Predicted effects of VH and VL mutations on an antibody Fv against a PucR C-terminal helix-turn-helix domain protein

Target, PucR C-terminal helix-turn-helix domain-containing protein from Streptomycetaceae (possibly one domain of it): MTPVHAEVPPVPAGQPGAEVLLDTLRTWLALHGSWDRTATALAIHRNTVRHRLARVADLLGVDLQDPGVRMELWFALEWLSP
Starting binder, an antibody Fv: VH: QVQLQESGPGLVKPSETLSLTCTVSGGSISSGGYYWGWIRQPPGKGLEWIGSIYNSESTSYNPSLKSRVTISVDTSKNQFSLKMNSMTAADTAVYYCARIHVQRLGSLSFHTLGAFDYWGQGTLVTVSS VL: QSALTQPPSVSGAPGQRVAISCTGSSANNLGRYSVHWYQQLPRTAPKLLIYGNSKRPSGVPDRFSGSQSGTSASLVITGLQPEDEADYFCQSPGGFSTPPVFGTGTKVTVL

Backbone model:
């Protein structure tokens, strides 16, 4: 019998790429979840937007399609903005 | 590798205060990114989250237990503790300590808790006169 | 928050498939956050089995799988083995405004 082991790696604050992910998330939320409009606004490919937002969802363990999650994230981002 | 071990009395009289300590080894309790929690399990029953502490100061408690629970940290001993007042027979259970990492993105104030990834082996606390 | 509802028990013969459901008390309990699953062998502490709805930690066999849809999550064990006899708990994680919540637990019996 082998014990089941798990360690979920920590996600340290300030890791490389966090500002890019936050900027993508803010833009996507502001554009009402539009992949294409977000890609245009950031001058990047829509697949890059999709991959970045999938990374956000994975890092936070949330469903970005949930309206409650979107609302909470929007408020959290507004409190960060200078 | 992180290990957690509960310690404290196995028997508590009704109305008295339970005091348990979790000793953490193989890692520092003061490292960021983790909550440190207490969970209990009455014999033959399910798991109930009691509360957690983050950054040695920010506590969160199960609303049904909040009035009688205090969780604290002693960073010099790499320990966190549970105090639960006014114990009754209904509080008889195995008590576990466990680690939960924080899932967040950069400086975003929003976060979620991950899984309970390391658990102590548990300590039975019996409330009896 | 109410506990997540699980069947009290399920059973299967060695080699069979069993499924364990995990249902929230409202439409949004399980749809917002990822579900985790724990295995508790007799007289031992729970151990993490599945995290993030469907991810397996190192050392967990691929006969364990998880999924989530709507307000419901499922743990499936294929190729059931005698050592899989244990209690299994789902868990919705806590966050900014929500406490962590465990399921009621399911005893798996291997016949």
């Amino acid at each position: 019998m082998t014990p089941v082991h798990a360690e979920v790696p920590p996600v340290p604050a300030g890791q490389p790429g966090a500002e890019v992910l936050l900027d993508t998330l803010r833009t996507w939320l502001a554009l009402h979840g539009s992949w294409d409009r977000t890609a245009t606004a950031l001058a990047i490919h829509r697949n890059t937007v999709r991959h970045r937002l999938a990374r956000v969802a994975d890092l936070l363990g949330v469903d970005l399609q949930d309206p409650g999650v979107r609302m909470e994230l929007w408020f959290a981002l507004e409190w960060l903005s200078p | 590798q992180v290990q957690l071990q509960e310690s404290g009395p196995g028997l508590v009289k009704p109305s008295e205060t339970l005091s348990l300590t979790c000793t953490v080894s193989g890692g520092s309790i003061s490292s960021g990114g983790y909550y440190w929690g207490w969970i209990r399990q009455p014999p033959g029953k399910g798991l109930e989250w009691i509360g957690s502490i983050y950054n040695s100061e920010s506590t969160s408690y199960n609303p049904s237990l909040k009035s009688r629970v205090t969780i604290s940290v002693d960073t010099s001993k790499n320990q966190f503790s549970l105090k639960m007042n006014s114990m009754t027979a209904a509080d008889t259970a195995v008590y576990y300590c466990a680690r939960i990492h924080v899932q967040r993105l950069g400086s975003l104030s929003f976060h979620t808790l991950g899984a309970f990834d390391y658990w102590g082996q548990g300590t039975l606390v019996t409330v009896s006169s | 928050q109410s506990a997540l509802t699980q069947p009290p028990s399920v059973s299967g013969a060695p080699g069979q498939r069993v499924a364990i459901s995990c249902t929230g008390s409202s439409a949004n309990n399980l749809g917002r956050y990822s579900v985790h699953w724990y295995q508790q062998l007799p007289r031992t502490a729970p151990k993490l089995l599945i995290y993030g709805n469907s991810k397996r930690p190192s050392g967990v066999p691929d006969r364990f799988s998880g999924s989530q849809s709507g307000t419901s999550a499922s743990l499936v064990i294929t190729g059931l083995q005698p050592e899989d006899e244990a209690d299994y708990f789902c868990q919705s994680p806590g966050g900014f405004s929500t406490p962590p919540v465990f399921g009621t637990g399911t005893k798996v019996t291997v016949l």

All structures and binding effects described here were computed; nothing was measured. Residues were numbered sequentially along each chain as shown. Mutations were tried one step at a time, each on the best design so far, called the baseline.

In the starting model, the long CDR-H3 of VH lay over a largely nonpolar surface of the target. L105 touched target A18, L21, L22, V56 and L60; L108 met L22, A76, L77 and L80; and F110 met L60, V62, E72 and L73. VL held more polar ground. Its R32 formed salt bridges with target D66 and E72, its S34 hydrogen-bonded to G61, and its K55 paired with D58. Y51 and P57 of VL, with H101 and D117 of VH, sat against the target's N-terminal segment around A6 to P10.

The first step took the binder carrying Y to N at position 34 and F to L at position 110, both in VH, which was predicted to underperform the baseline in binding the target. The baseline stayed as it was. Y34 had made only slight contact with target P10, whereas F110 had covered L60, V62, E72 and L73. The mutant's pose was not modelled reliably, so its new contacts are unknown. Leucine is nonpolar but smaller than phenylalanine and not aromatic, which may have cost contact, though the two mutations were not separated.

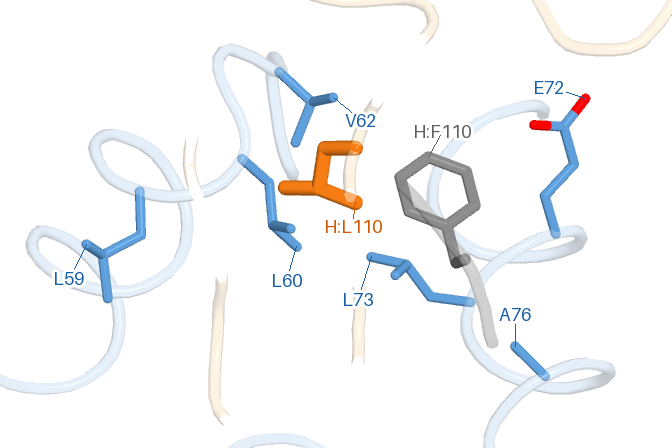
Close-up of F to L at VH position 110, with the old side chain gray, the new one orange and target residues L59, L60, V62, E72, L73 and A76 blue, the variant laid onto the earlier design's pose. Throughout, dashed lines are the polar contacts of just the one model drawn; the text follows the consensus of the predictions, so the two can differ.

The next step combined S to D at position 109 and F to G at position 110 in VH. Once both were in the sequence, predicted affinity was much lower, and neither was kept. S109 had only grazed target A76, while F110 had made the broad contact already described. No trustworthy pose was available for the mutant. Glycine has no side chain with which to replace the phenylalanine, and aspartate would bring a charge towards a nonpolar residue; either could have contributed.

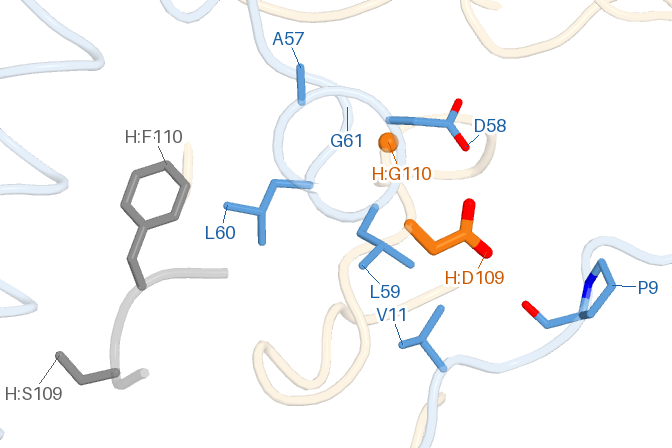
Close-up of F to G at position 110 and S to D at position 109 in VH, laid onto the earlier design's pose, with target residues P9, V11, A57, D58, L59, L60 and G61.

Another step paired S to Y at position 109 of VH with S to D at position 34 of VL. What the pair did to predicted binding was weaken it greatly, and the baseline was unchanged. VH S109 had little contact to lose, but the side chain of VL S34 had hydrogen-bonded to the backbone of target G61, beside a backbone-to-backbone hydrogen bond between the same residues. The mutant's contacts could not be modelled with confidence. Tyrosine is far bulkier than serine and aspartate adds a negative charge, so either change may have disturbed the fit.

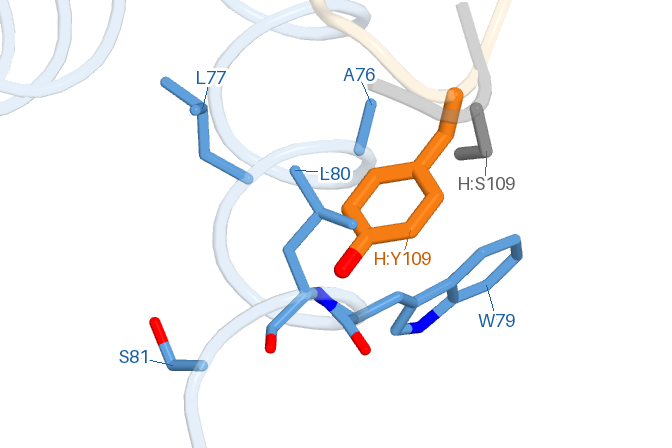
Close-up of S to Y at VH position 109, laid onto the earlier design's pose, with target residues A76, L77, W79, L80 and S81.

G to V at position 106 and L to S at position 108 in VH, with S to L at position 34 in VL, were expected to lower affinity for the target by a large margin. None was carried forward. G106 had lightly touched target A18, L108 had covered L22, A76, L77 and L80, and VL S34 had bonded to G61. The new arrangement was uncertain. Serine is small and polar where L108 had met nonpolar residues, and leucine cannot make the side-chain hydrogen bond of S34. The three effects could not be told apart.

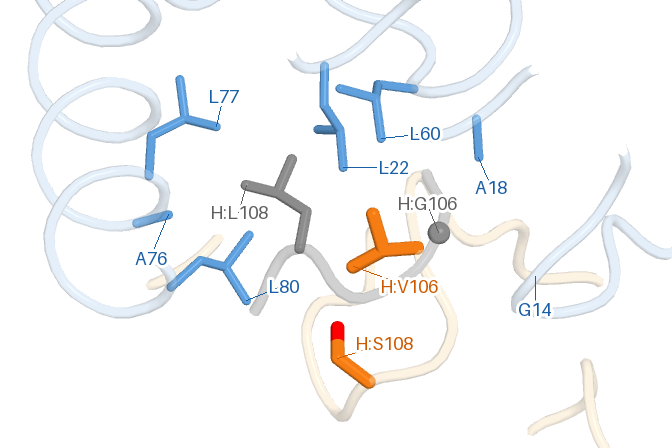
Close-up of L to S at position 108 and G to V at position 106 in VH, laid onto the earlier design's pose, with target residues G14, A18, L22, L60, A76, L77 and L80.

The step after that took the binder carrying Q to L at position 103 and L to W at position 108, both in VH, which was predicted to underperform the baseline. Both were dropped. Q103 had rested against target L60, and L108 against L22, A76, L77 and L80. Both new side chains are nonpolar, so polarity does not explain the loss. Tryptophan's greater size may have been hard to fit, but the mutant pose was too uncertain to show this.

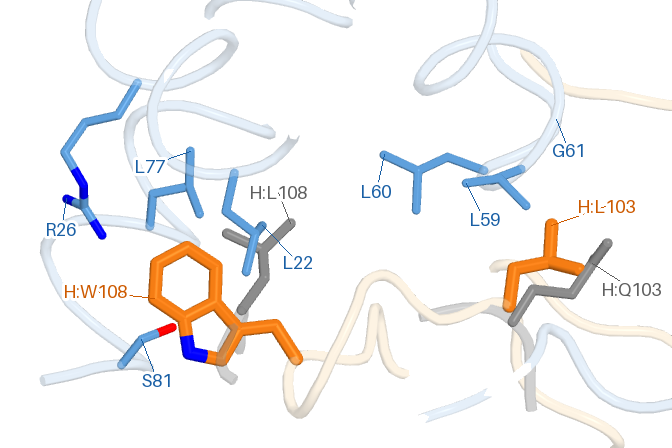
Close-up of L to W at position 108 and Q to L at position 103 in VH, with target residues L22, R26, L59, L60, G61, L77 and S81.

D to N at position 117 of VH and P to F at position 57 of VL came next. Once both were in the sequence, predicted affinity was about unchanged, and the baseline was retained. D117 had touched target V8, and VL P57 had touched A6. In the model the pose shifted and neither new residue kept a steady contact with the target. The contacts do not explain why binding held level, and opposing effects of the two mutations cannot be excluded.

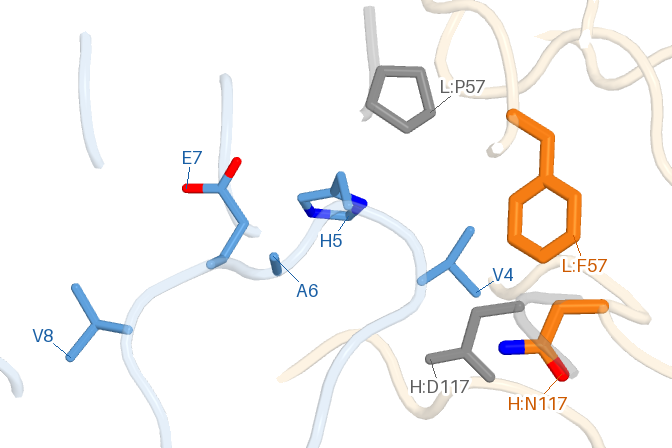
Close-up of D to N at VH position 117 and P to F at VL position 57, with target residues V4, H5, A6, E7 and V8.

F to K at position 110 of VH was then tried alone. What it did to predicted binding was weaken it greatly, so F110 remained. The phenylalanine had lain against target L60, V62, E72 and L73. Although E72 is acidic, the rest of that surface is nonpolar, and a charged lysine probably could not replace the aromatic ring there. The lysine's own contacts were not reliably modelled.

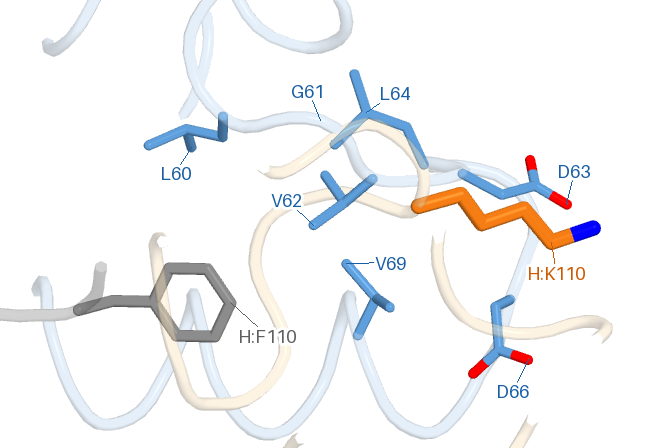
Close-up of F to K at VH position 110, laid onto the earlier design's pose, with target residues L60, G61, V62, D63, L64, D66 and V69.

S to V at position 107 of VH, also alone, was expected to lower affinity for the target by a large margin, and was not kept. S107 had made only marginal contact with target L22 and L80. Valine is nonpolar, as are those two leucines, so the old contacts give no clear reason for so large a drop, and the mutant pose was too uncertain to supply one.

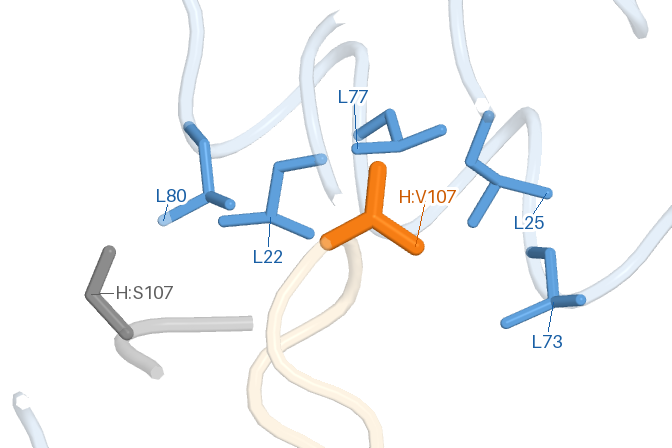
Close-up of S to V at VH position 107, laid onto the earlier design's pose, with target residues L22, L25, L73, L77 and L80.

The following step took the binder carrying Y to S at position 33 of VL, which was predicted to underperform the baseline greatly. Y33 was retained. Its side chain had lain against target V62. Serine is much smaller and lacks the aromatic ring, so loss of that nonpolar contact is a likely reason, although no dependable pose of the mutant was obtained.

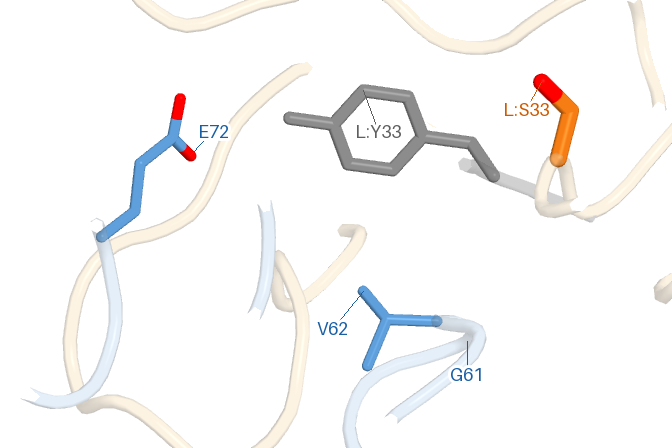
Close-up of Y to S at VL position 33, laid onto the earlier design's pose, with target residues G61, V62 and E72.

S to P at position 109 of VH was tested by itself. Once it was in the sequence, predicted affinity was higher, and P109 became part of the baseline. The serine had just brushed target A76, whereas the proline rested firmly against both A76 and L80. Proline's larger nonpolar surface probably suited these two nonpolar residues better than a small polar serine.

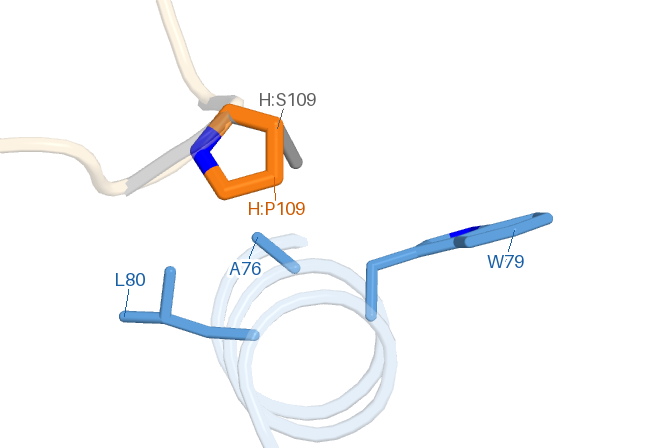
Close-up of S to P at VH position 109, with target residues A76, W79 and L80.

H to I at position 101 of VH was added to the new baseline. What it did to predicted binding was leave it about as it was, so H101 stayed. Both the histidine and the isoleucine lay against target V8. The preserved contact is consistent with the level result, and isoleucine's more nonpolar character brought no predicted gain.

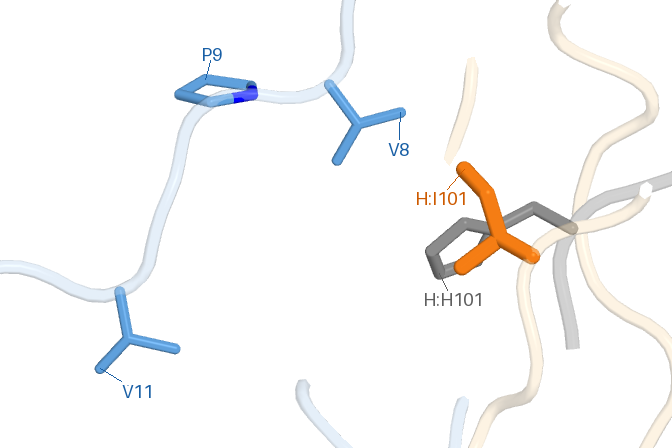
Close-up of H to I at VH position 101, with target residues V8, P9 and V11.

L to I at position 108 and A to V at position 115, both in VH, were expected to raise affinity for the target. Both were carried forward alongside P109. I108 kept the contacts of L108 with target L22, A76 and L77 and added S81, while position 115 went from a faint touch on V8 to no steady contact. The pose also shifted: F110 gained L22, S107 gained P82 and T112 gained V62, while L105 lost L21 and V56 and P109 lost A76. Isoleucine kept a nonpolar side chain of similar size at position 108, but the gain belongs to the pair and may owe much to the shift.

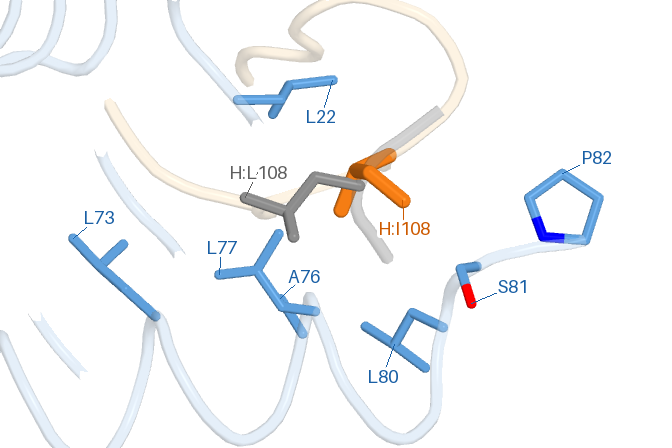
Close-up of L to I at VH position 108, with target residues L22, L73, A76, L77, L80, S81 and P82.

The next step took the binder carrying R to G at position 99, H to V at position 101 and L to Q at position 105, all in VH, which was predicted to underperform the baseline greatly. All three were rejected. In the current model neither R99 nor H101 held a steady target contact, but L105 lay against target L22 and L60. Polar glutamine probably suited those leucines less well, though the mutant pose was unreliable and the other two mutations may have contributed.

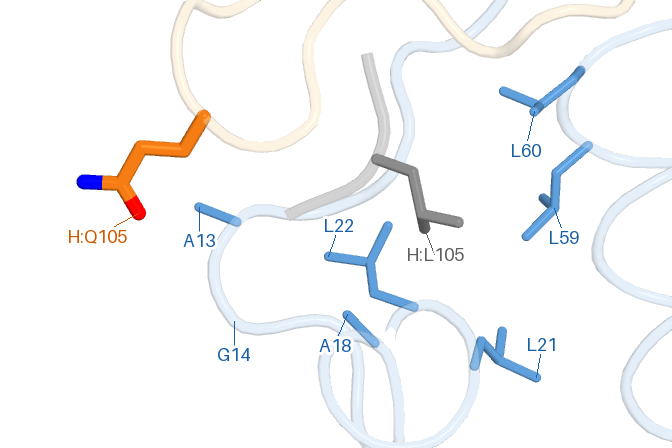
Close-up of L to Q at VH position 105, laid onto the earlier design's pose, with target residues A13, G14, A18, L21, L22, L59 and L60.

S to G at position 107, G to L at position 114 and Y to I at position 118 were then made together in VH. Once they were in the sequence, predicted affinity was higher, and all three joined the baseline. I118 kept the contact of Y118 with target H5 and added E7. Contact between position 107 and P82 thinned, and L114 touched nothing steadily, as G114 had before it. Elsewhere I108 exchanged L22 for L80, Q103 lost L60, and D117 came close to E7, a residue of like charge. These mixed changes do not show which mutation helped.

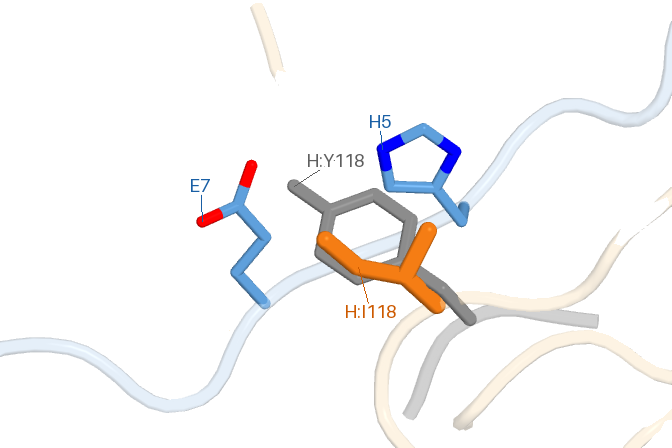
Close-up of Y to I at VH position 118, with target residues H5 and E7.

F to Q at position 110 of VH was next combined with F to Y at position 96 of VL. What the pair did to predicted binding was weaken it greatly, and neither was kept. VH F110 now covered target L22, L60, L73 and A76, all nonpolar, and VL F96 lay against M71 and E72 while its backbone hydrogen-bonded to E72. Polar glutamine was probably a poor substitute for F110. The effect of the milder change at F96 could not be isolated, and the mutant's contacts were uncertain.

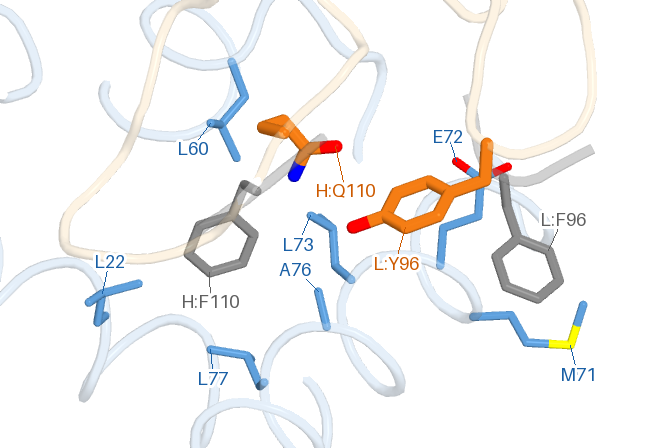
Close-up of F to Q at VH position 110 and F to Y at VL position 96, with target residues L22, L60, M71, E72, L73, A76 and L77.

G to T at position 107 of VH, with Y to R at position 51 and P to A at position 57 of VL, were expected to lower affinity for the target by a large margin. The baseline stood. T107 touched target P82 as lightly as G107 had, but R51 lost the contacts of Y51 with V8 and P9, and A57 lost that of P57 with A6. The salt bridge between VH R99 and target E7 also disappeared. Replacing an aromatic residue with a charged one beside V8 and P9 may have contributed, but the three mutations were not separated.

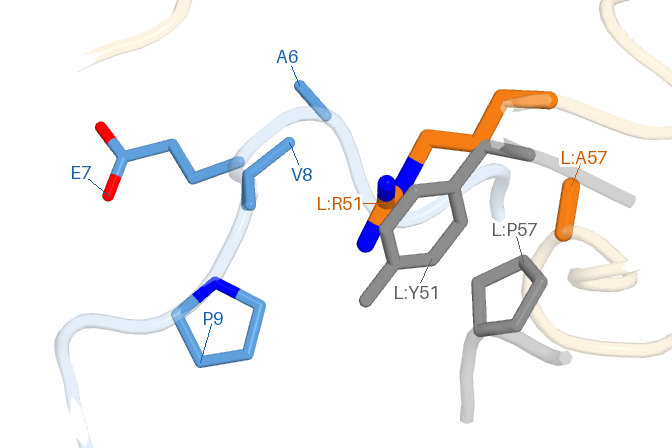
Close-up of Y to R at position 51 and P to A at position 57 in VL, with target residues A6, E7, V8 and P9.

The best design was therefore the baseline set by the combined step at VH positions 107, 114 and 118. It carried S107G, L108I, S109P, G114L, A115V and Y118I in VH, left VL unchanged, and was predicted to bind far better than the starting binder.

Final binder: VH: QVQLQESGPGLVKPSETLSLTCTVSGGSISSGGYYWGWIRQPPGKGLEWIGSIYNSESTSYNPSLKSRVTISVDTSKNQFSLKMNSMTAADTAVYYCARIHVQRLGGIPFHTLLVFDIWGQGTLVTVSS VL: QSALTQPPSVSGAPGQRVAISCTGSSANNLGRYSVHWYQQLPRTAPKLLIYGNSKRPSGVPDRFSGSQSGTSASLVITGLQPEDEADYFCQSPGGFSTPPVFGTGTKVTVL

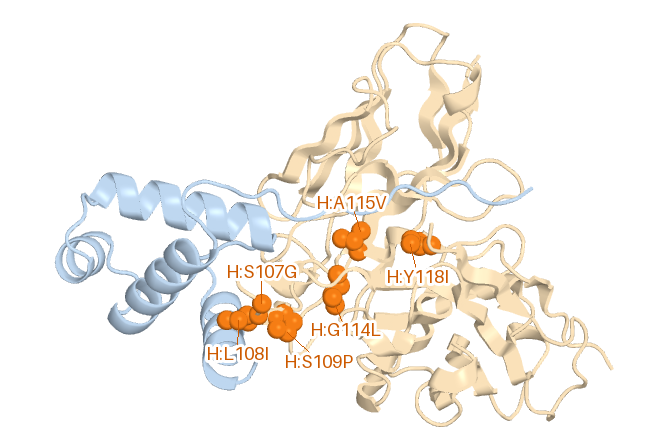
The whole final complex, with the target pale blue, the binder pale orange and the side chains that differ from the start shown as orange spheres.

Taken together, the predictions favor a binder that fills the target's nonpolar surface around A18, L22, L60, L73, A76, L77 and L80 with nonpolar CDR-H3 side chains. VH position 110 gave the most consistent signal. Phenylalanine was favored over leucine, glycine, lysine and glutamine, although only lysine was tested alone. At position 108 a medium-sized nonpolar residue, leucine or isoleucine, was favored over serine or tryptophan, always in combination with other mutations. At position 105 leucine appeared preferable to glutamine, with the same reservation. Proline at position 109 had the clearest support as an improvement, since it was tested alone; aspartate and tyrosine there appeared only in weaker combinations.

Position 107 seemed sensitive. Valine alone was strongly disfavored, threonine appeared in a much weaker combination, and glycine in a better one, so a small residue is the cautious choice. Position 101 tolerated histidine or isoleucine against target V8.

In VL, the predictions favor an aromatic residue at position 33 against V62 and, less certainly, serine at position 34 to bond with G61 and tyrosine at position 51 beside V8 and P9. R32 and K55, which paired with the acidic D66 and D58 in the final model, were never varied, so their importance is inferred from contacts alone. What the predictions advise against most clearly is placing charged or strongly polar side chains where the target presents its leucines.